# Tuning a minibinder against an Xcc1710-like domain

The starting design was a helical minibinder of 91 residues, and it had no reliably predicted way of sitting on its target, an Xcc1710-like domain-containing protein from Thioalkalivibrio. All structures and binding changes here were computed by a model that judges predicted interfaces, and none was measured.

Target sequence: MLFSEVTSEESYIVTGYESGAVGINQVGYTRSLIVRPNALQQDWPVDTIDALAVEHLQSVIDHPPEVLLIGTGEVQRFPDRVVWRHLRSEGFGVEIMDTAAACRTYNLIMAEGREVAAALIIDGGD

Starting binder sequence: MSKKKKKLRKVKKKAIELAKSVGREEKELLKKYKEKLEKLFEEAENDDDDEYGVAQLASYGRSLAVDPELEKLQNNPKFQEFLKTAKEATQ

The predicted pose of the binder on its target:
């Protein structure tokens, strides 16, 4: 996994979404990632919602946002009960949606000034 | 009656009101979403985990709030009432 950070005067903004890719600050990413206004975790090793486990969200758990968005890929699907139950116990908000919806919601929440993290599964295209 | 059944009943009522409020083109657009919602309602009604099934349904409802295919419905008051009710169902 790769981590990147920006200054407080800049933010990671989702600038586009299409099947198989997410644009962040006009850079295209084809592998799953976790994005925050001030940090980008690249090459997140979750290719499908079925593969998501609690350990894949440890960076979020260690540095909790006000709300975590989980983008589940091209189709909205819900995480496993074990994952859901654990995240519910952590005390931050969790929202589950397809990745396109998560991208749009991330930008909206960030614009409201709320602390958001989006864990985006990128599974489409091919 | 359990809090889960009351919440599901409210969401179902708003979905029905939305379906009645839209024209033929919007109903056709909503057909695939309706099928998914019906499945999620059934799963929530049959779920032994009081919170998981309702959370799954509410999560899908909230994802509809930002779906670009549904953008023309964003100004429909029945659509907004449905979204609000779905959000409240996870409270």
């Amino acid at each position: 996994m790769l981590f990147s950070e920006v200054t407080s005067e800049e933010s990671y903004i989702v600038t586009g979404y299409e099947s198989g890719a997410v644009g962040i600050n006009q850079v295209g990413y084809t592998r799953s990632l976790i994005v925050r206004p001030n940090a980008l975790q690249q090459d997140w090793p979750v290719d499908t919602i079925d593969a998501l486990a609690v350990e894949h969200l440890q960076s979020v758990i260690d540095h909790p946002p006000e709300v975590l968005l989980i983008g589940t890929g091209e189709v909205q699907r819900f995480p496993d009960r074990v994952v859901w139950r654990h995240l519910r116990s952590e005390g931050f908000g969790v929202e589950i949606m397809d990745t396109a919806a998560a991208c749009r919601t991330y930008n909206l929440i960030m614009a409201e000034g709320r602390e958001v993290a989006a864990a985006l599964i990128i599974d489409g295209g091919d | 009656m359990s809090k889960k059944k009351k919440k599901l009943r409210k969401v179902k009522k708003k979905a029905i009101e939305l379906a009645k409020s839209v024209g033929r083109e919007e109903k056709e657009l909503l057909k695939k979403y309706k099928e998914k919602l019906e499945k999620l309602f059934e799963e929530a009604e049959n779920d032994d985990d009081d919170e998981y099934g309702v959370a799954q349904l509410a999560s899908y409802g909230r994802s509809l709030a930002v779906d670009p295919e549904l953008e023309k419905l964003q100004n429909n008051p029945k659509f907004q009432e449905f979204l609000k009710t779905a959000k409240e169902a996870t409270q």

Each trial was made from, and compared with, the best design so far, called the working design.

## Helix 3 and the loop before it

Trial 1 changed the binder's aspartate 49 to asparagine in a loop, plus glutamine 56 to phenylalanine and serine 59 to glutamate in helix 3. It underperformed in silico. Neither version could be placed confidently on the target, so contacts offered no explanation.

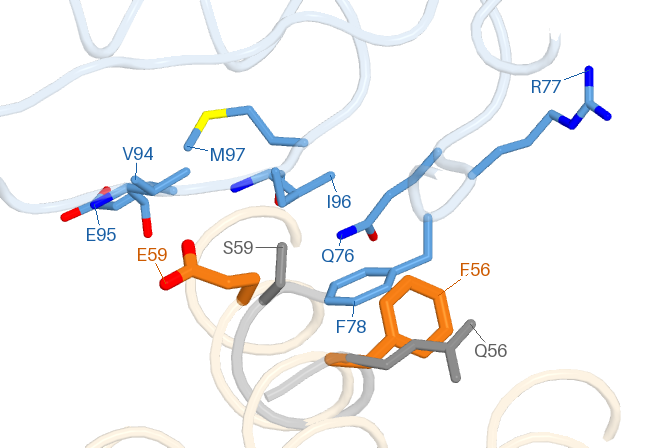
Serine 59 to glutamate and glutamine 56 to phenylalanine, with old side chains gray, new ones orange and target residues, including Gln76, Phe78 and Glu95, blue. These views use one predicted model apiece and draw its polar contacts as dashes; the description keeps to bonds found in a majority of the models.

Trial 2 changed glutamate 51 to glutamine in the loop before helix 3, and predicted affinity stayed about level. The now neutral side chain grazed the target's Trp84, but the change was not kept.

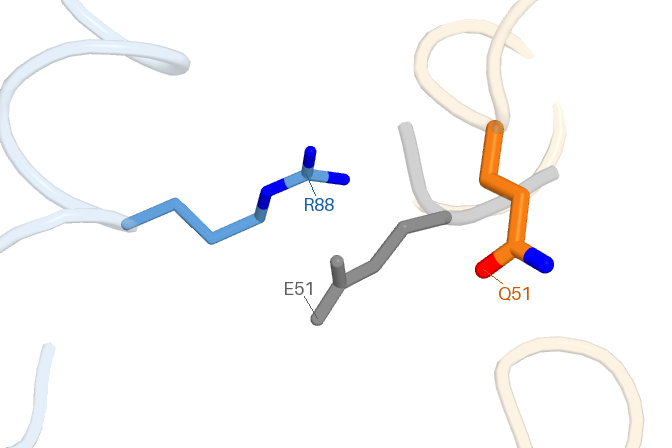
Glutamate 51 to glutamine, with the target's Arg88.

Trial 3 combined aspartate 49 to tryptophan, glutamine 56 to tryptophan and serine 59 to leucine, and was computed to be unfavorable. Despite the added hydrophobic surface, the binder's placement remained uncertain.

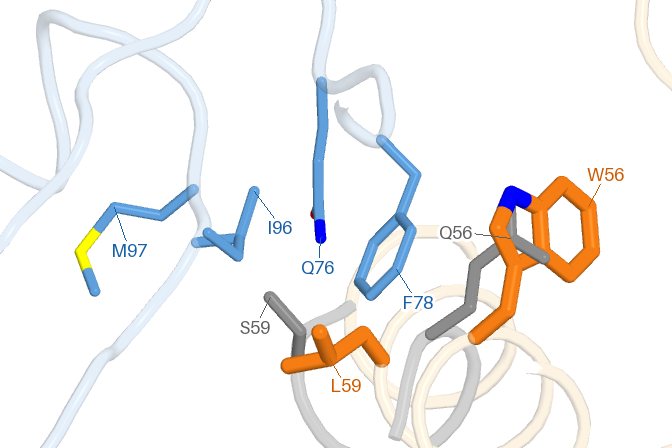
Serine 59 to leucine and glutamine 56 to tryptophan, with the target's Gln76, Phe78, Ile96 and Met97.

In trial 4, tyrosine 60 to glycine decreased predicted affinity. There were no dependable contacts to compare, though glycine tends to destabilize helices and may have loosened helix 3.

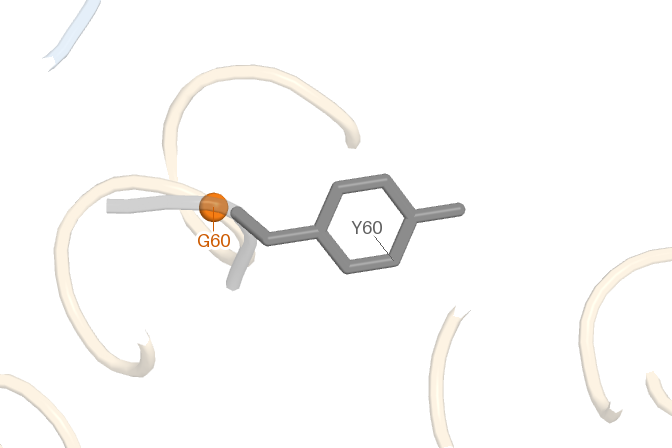
Tyrosine 60 to glycine, with the old binder laid onto the new pose and no target residue near enough to draw.

Trial 5, glutamine 56 to lysine, outperformed the start in silico. The binder now took a defined position, with Lys56 against the target's Phe78. Lysine's long carbon chain and positive tip both suit an aromatic ring, which may explain the gain. This became the working design.

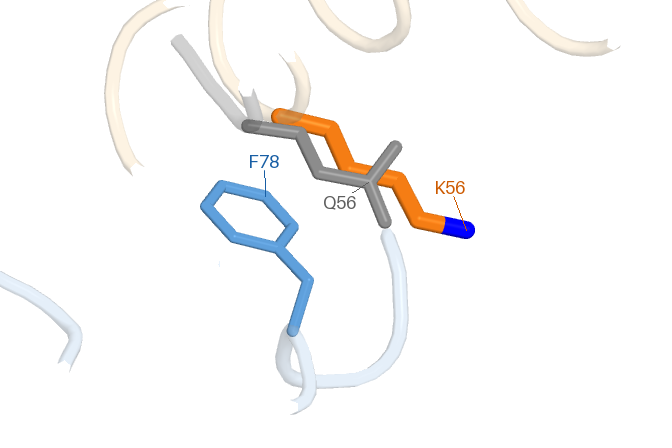
Glutamine 56 to lysine, with the target's Phe78.

## Helix 2 and the middle of helix 3

Trial 6 changed lysine 36 to glutamate in helix 2 and was inferior by the score. Lys36 had hydrogen-bonded to the backbone of the target's Gln76. Glutamate, shorter and normally unable to donate such a bond, made no lasting contact.

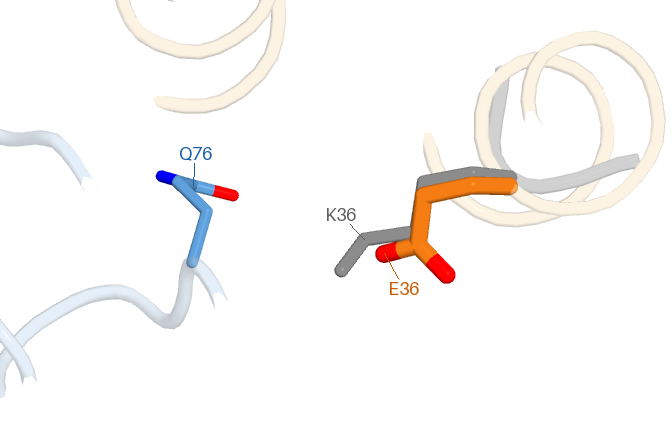
Lysine 36 to glutamate, with the target's Gln76.

Trial 7 made three changes in helix 3: lysine 56 to leucine, serine 59 to phenylalanine and arginine 62 to aspartate. Predicted affinity decreased sharply. Previously, Lys56 and Ser59 had rested on the target's Phe78, Ser59 had hydrogen-bonded to its Ile96 backbone, and Arg62 had formed a salt bridge with its Glu95. The variant could no longer be placed reliably. Crowding at position 59 or charge repulsion at 62 could have been responsible, but neither was tested alone.

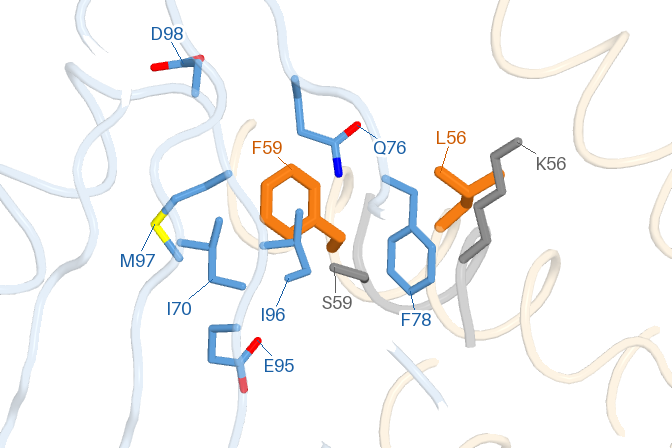
Serine 59 to phenylalanine and lysine 56 to leucine, laid onto the earlier design's pose, with target residues including Phe78, Glu95 and Ile96.

With lysine 36 to asparagine, in trial 8, the design was less likely to bind, by the model. The bond to the target's Gln76 backbone disappeared again. Since a neutral replacement also lost it, lysine's reach or positive charge probably mattered at this stage.

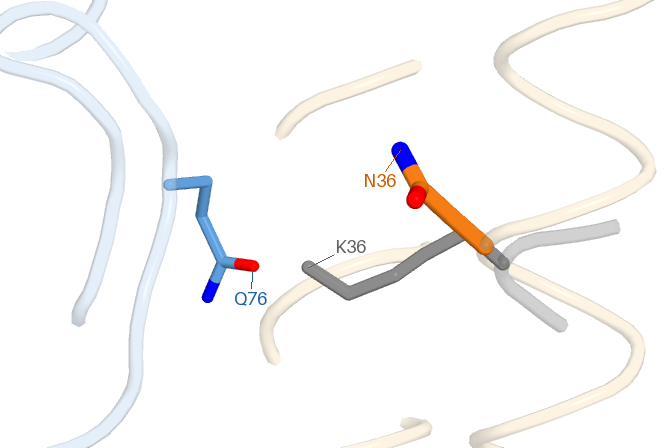
Lysine 36 to asparagine, with the target's Gln76.

Trial 9 combined lysine 36 to glutamate, lysine 56 to arginine and tyrosine 60 to phenylalanine, and it underperformed in silico. Arg56 still lay against the target's Phe78, and Phe60 brushed the target's Gln76 as tyrosine had. Glu36 again lost the backbone bond, and trial 6 suggested that this change could suffice to explain the decline. The trial 5 design stayed in place.

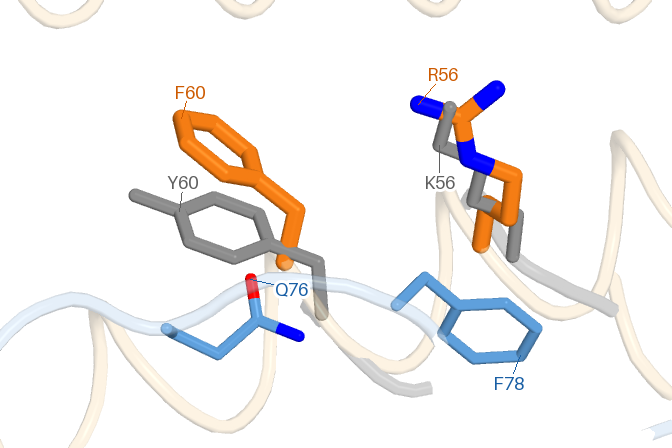
Lysine 56 to arginine and tyrosine 60 to phenylalanine, with the target's Gln76 and Phe78.

## The loop after helix 3 and the helix face

Trial 10 changed aspartate 67 to glutamine in the loop after helix 3, and predicted affinity increased greatly. Asp67 had held no stable contact, whereas Gln67 hydrogen-bonded to the target's Asp98. The longer, neutral amide probably helped both by donating that bond and by removing a negative charge near an acidic residue. The change was carried forward.

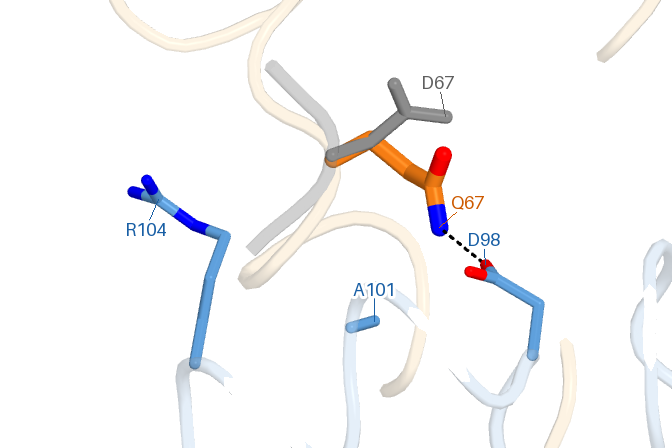
Aspartate 67 to glutamine, with the target's Asp98, Ala101 and Arg104.

Serine 59 to alanine, in trial 11, was computed to be favorable. In the working design, Ser59 had touched the target's Phe78 and hydrogen-bonded to its Gln76. Alanine kept the ring contact and gave up that bond, while the binder's Lys36 regained its bond to the Gln76 backbone. A small, nonpolar, helix-favoring residue seemed to suit this spot, and Ala59 was kept.

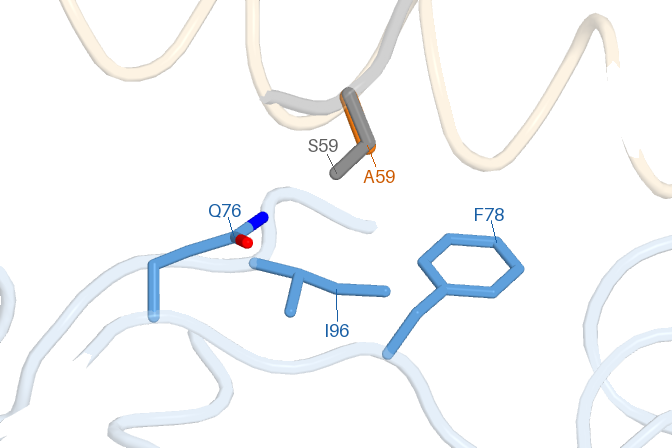
Serine 59 to alanine, with the target's Gln76, Phe78 and Ile96.

Trial 12 changed tyrosine 52 to glutamine at the start of helix 3 and was far inferior by the score. Tyr52 had nestled among the target's Phe78, Asp80, Arg81 and Trp84 and hydrogen-bonded to its Pro79 backbone. With glutamine, the binder lost its defined position, suggesting that the broad ring and its hydroxyl served as an anchor.

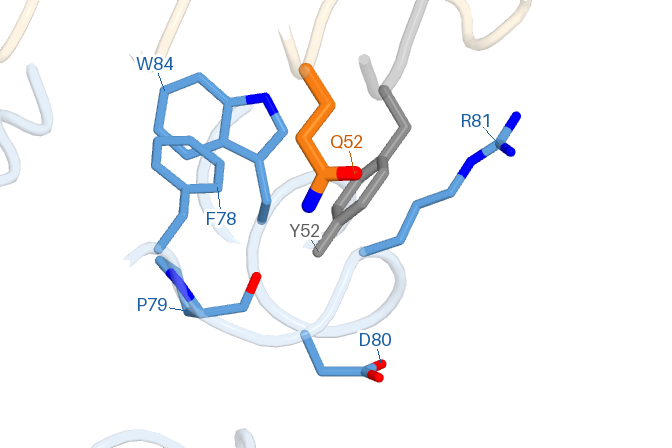
Tyrosine 52 to glutamine, with the target's Phe78, Pro79, Asp80, Arg81 and Trp84.

Trial 13 changed valine 11 to leucine in helix 1, along with glycine 61 to valine and serine 63 to phenylalanine in helix 3. The result was more likely to bind, by the model. Ser63 had touched only the target's Met97, while Phe63 also covered its Gln76, Asp98 and Ala101. Positions 11 and 61 had no persistent target contact before or after.

Elsewhere, the binder's Lys36 and Gln67 lost their hydrogen bonds to the target, and Tyr60 lost its contact with the target's Gln76. The new ring may have outweighed those losses, but the other two changes could have helped the binder's fold, so none could be credited alone. All three entered the working design.

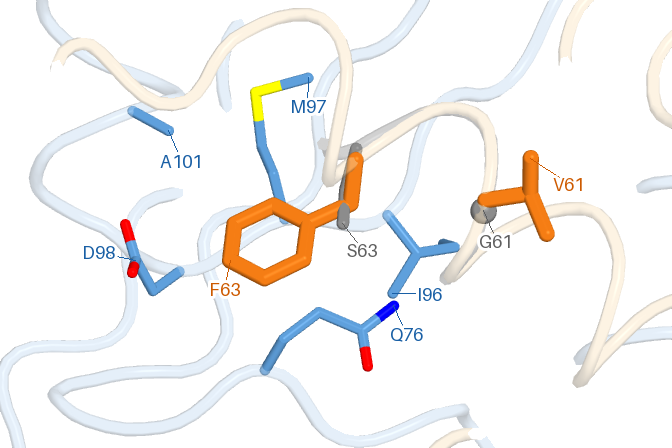
Serine 63 to phenylalanine and glycine 61 to valine, with the target's Gln76, Ile96, Met97, Asp98 and Ala101.

## The flanks of the interface and the surrounding helices

Trial 14, valine 66 to isoleucine at the end of helix 3, was computed to be about neutral. Ile66 added a contact with the target's Met97 and kept the hydrogen bond from its own backbone to the target's Arg104. The extra contact apparently counted for little, and valine stayed.

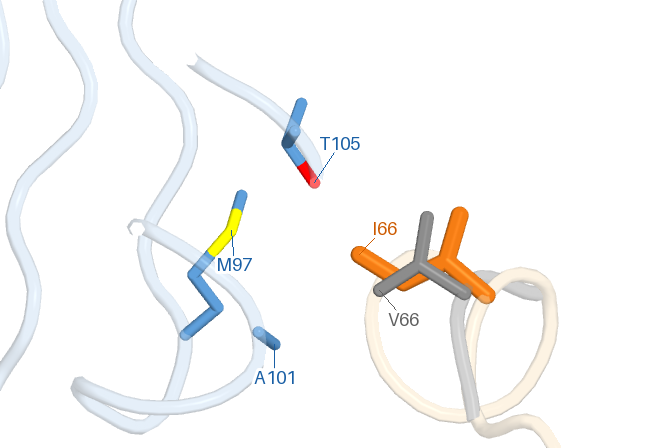
Valine 66 to isoleucine, with the target's Met97, Ala101 and Thr105.

In trial 15, glutamate 38 to leucine in helix 2 roughly tied with the working design in silico and was not adopted. Neither side chain engaged the target consistently.

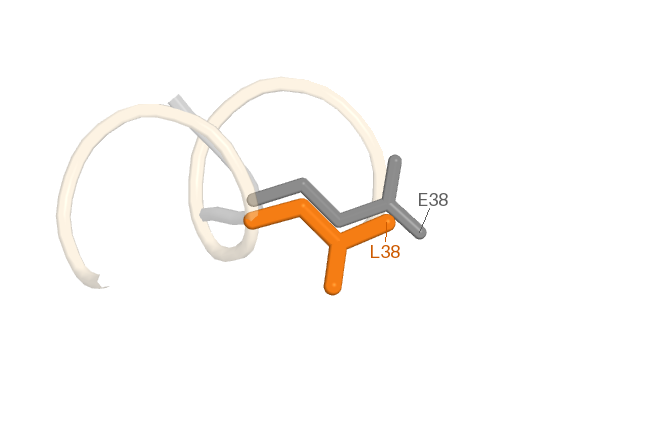
Glutamate 38 to leucine, with no target residue near enough to draw.

Trial 16 combined glutamate 51 to phenylalanine, alanine 59 to serine and valine 66 to aspartate, and was computed to be strongly unfavorable. Glu51 had leaned on the target's Trp84 and formed a salt bridge with its Arg88, whereas Phe51 simply lay against that arginine. Ser59 kept the contact with the target's Phe78 but traded alanine's packing against Ile96 for hydrogen bonds to that residue's backbone and to the target's Gln76.

Asp66 formed a salt bridge with the target's Arg104 in place of the backbone bond, but brought negative charge close to its Asp98. The binder's Phe63 also lost the target's Met97, Asp98 and Ala101. The new polar contacts apparently could not offset these costs, though the large drop could not be assigned to one change.

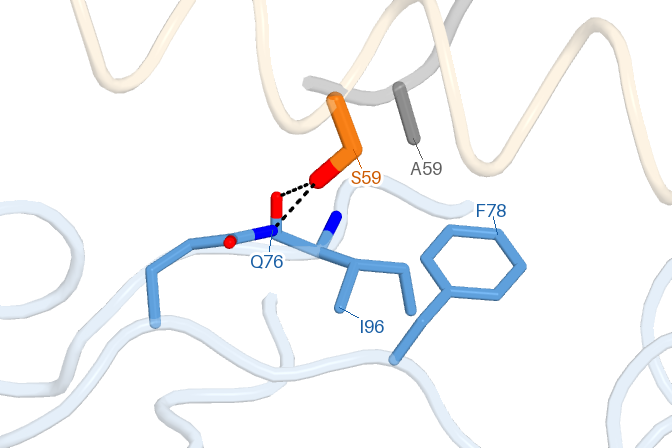
Alanine 59 to serine, with the target's Gln76, Phe78 and Ile96.

Trial 17 changed lysine 72 to glutamate in helix 4, leaving predicted affinity essentially unchanged. Neither residue made a sustained contact with the target, and lysine was retained.

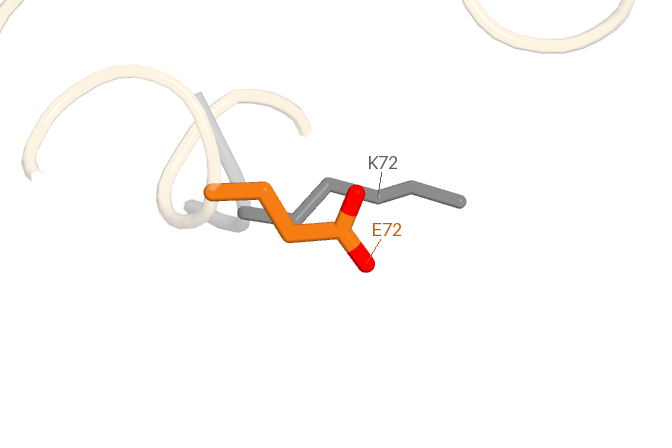
Lysine 72 to glutamate, with no target residue near enough to draw.

## The interface as a whole

The best design was the one from trial 13, which far outperformed the start in silico and had a confidently predicted interface. It carried valine 11 to leucine, glutamine 56 to lysine, serine 59 to alanine, glycine 61 to valine, serine 63 to phenylalanine and aspartate 67 to glutamine.

Final binder sequence: MSKKKKKLRKLKKKAIELAKSVGREEKELLKKYKEKLEKLFEEAENDDDDEYGVAKLAAYVRFLAVQPELEKLQNNPKFQEFLKTAKEATQ

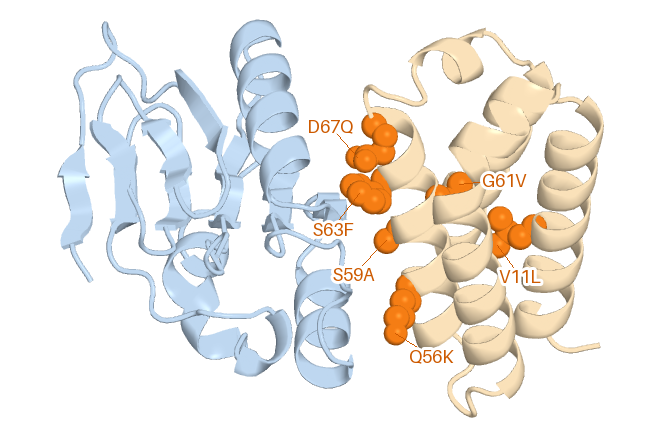
The whole final complex, with the target pale blue, the binder pale orange and the side chains that differ from the start as orange spheres.

The predictions favored a helix laid across the target's Phe78 and Trp84 and its strand from Glu95 to Met97. On the binder, that meant tyrosine at 52, lysine at 56 and a small alanine at 59, all meeting the target's Phe78, as did the untested Ala55. Phenylalanine at 63 extended the covered surface, although it was only tried with other changes.

Complementary charges surrounded this core. The binder's Asp47, Asp49 and Glu51 paired with the target's Arg81, Arg85 and Arg88, and the binder's Arg62 with the target's Glu95. At the far end, the binder's Val66 backbone and Pro68 met the target's Arg104. The model also preferred glutamine to aspartate at binder position 67, and lysine at 36, though neither kept its hydrogen bond in the final complex.

The predictions argued against giving up the binder's Tyr52 or putting glycine at 60. Less directly, from combined changes, they argued against larger side chains at 59 and against acidic residues at 62 or 66, near the target's Glu95 and Asp98.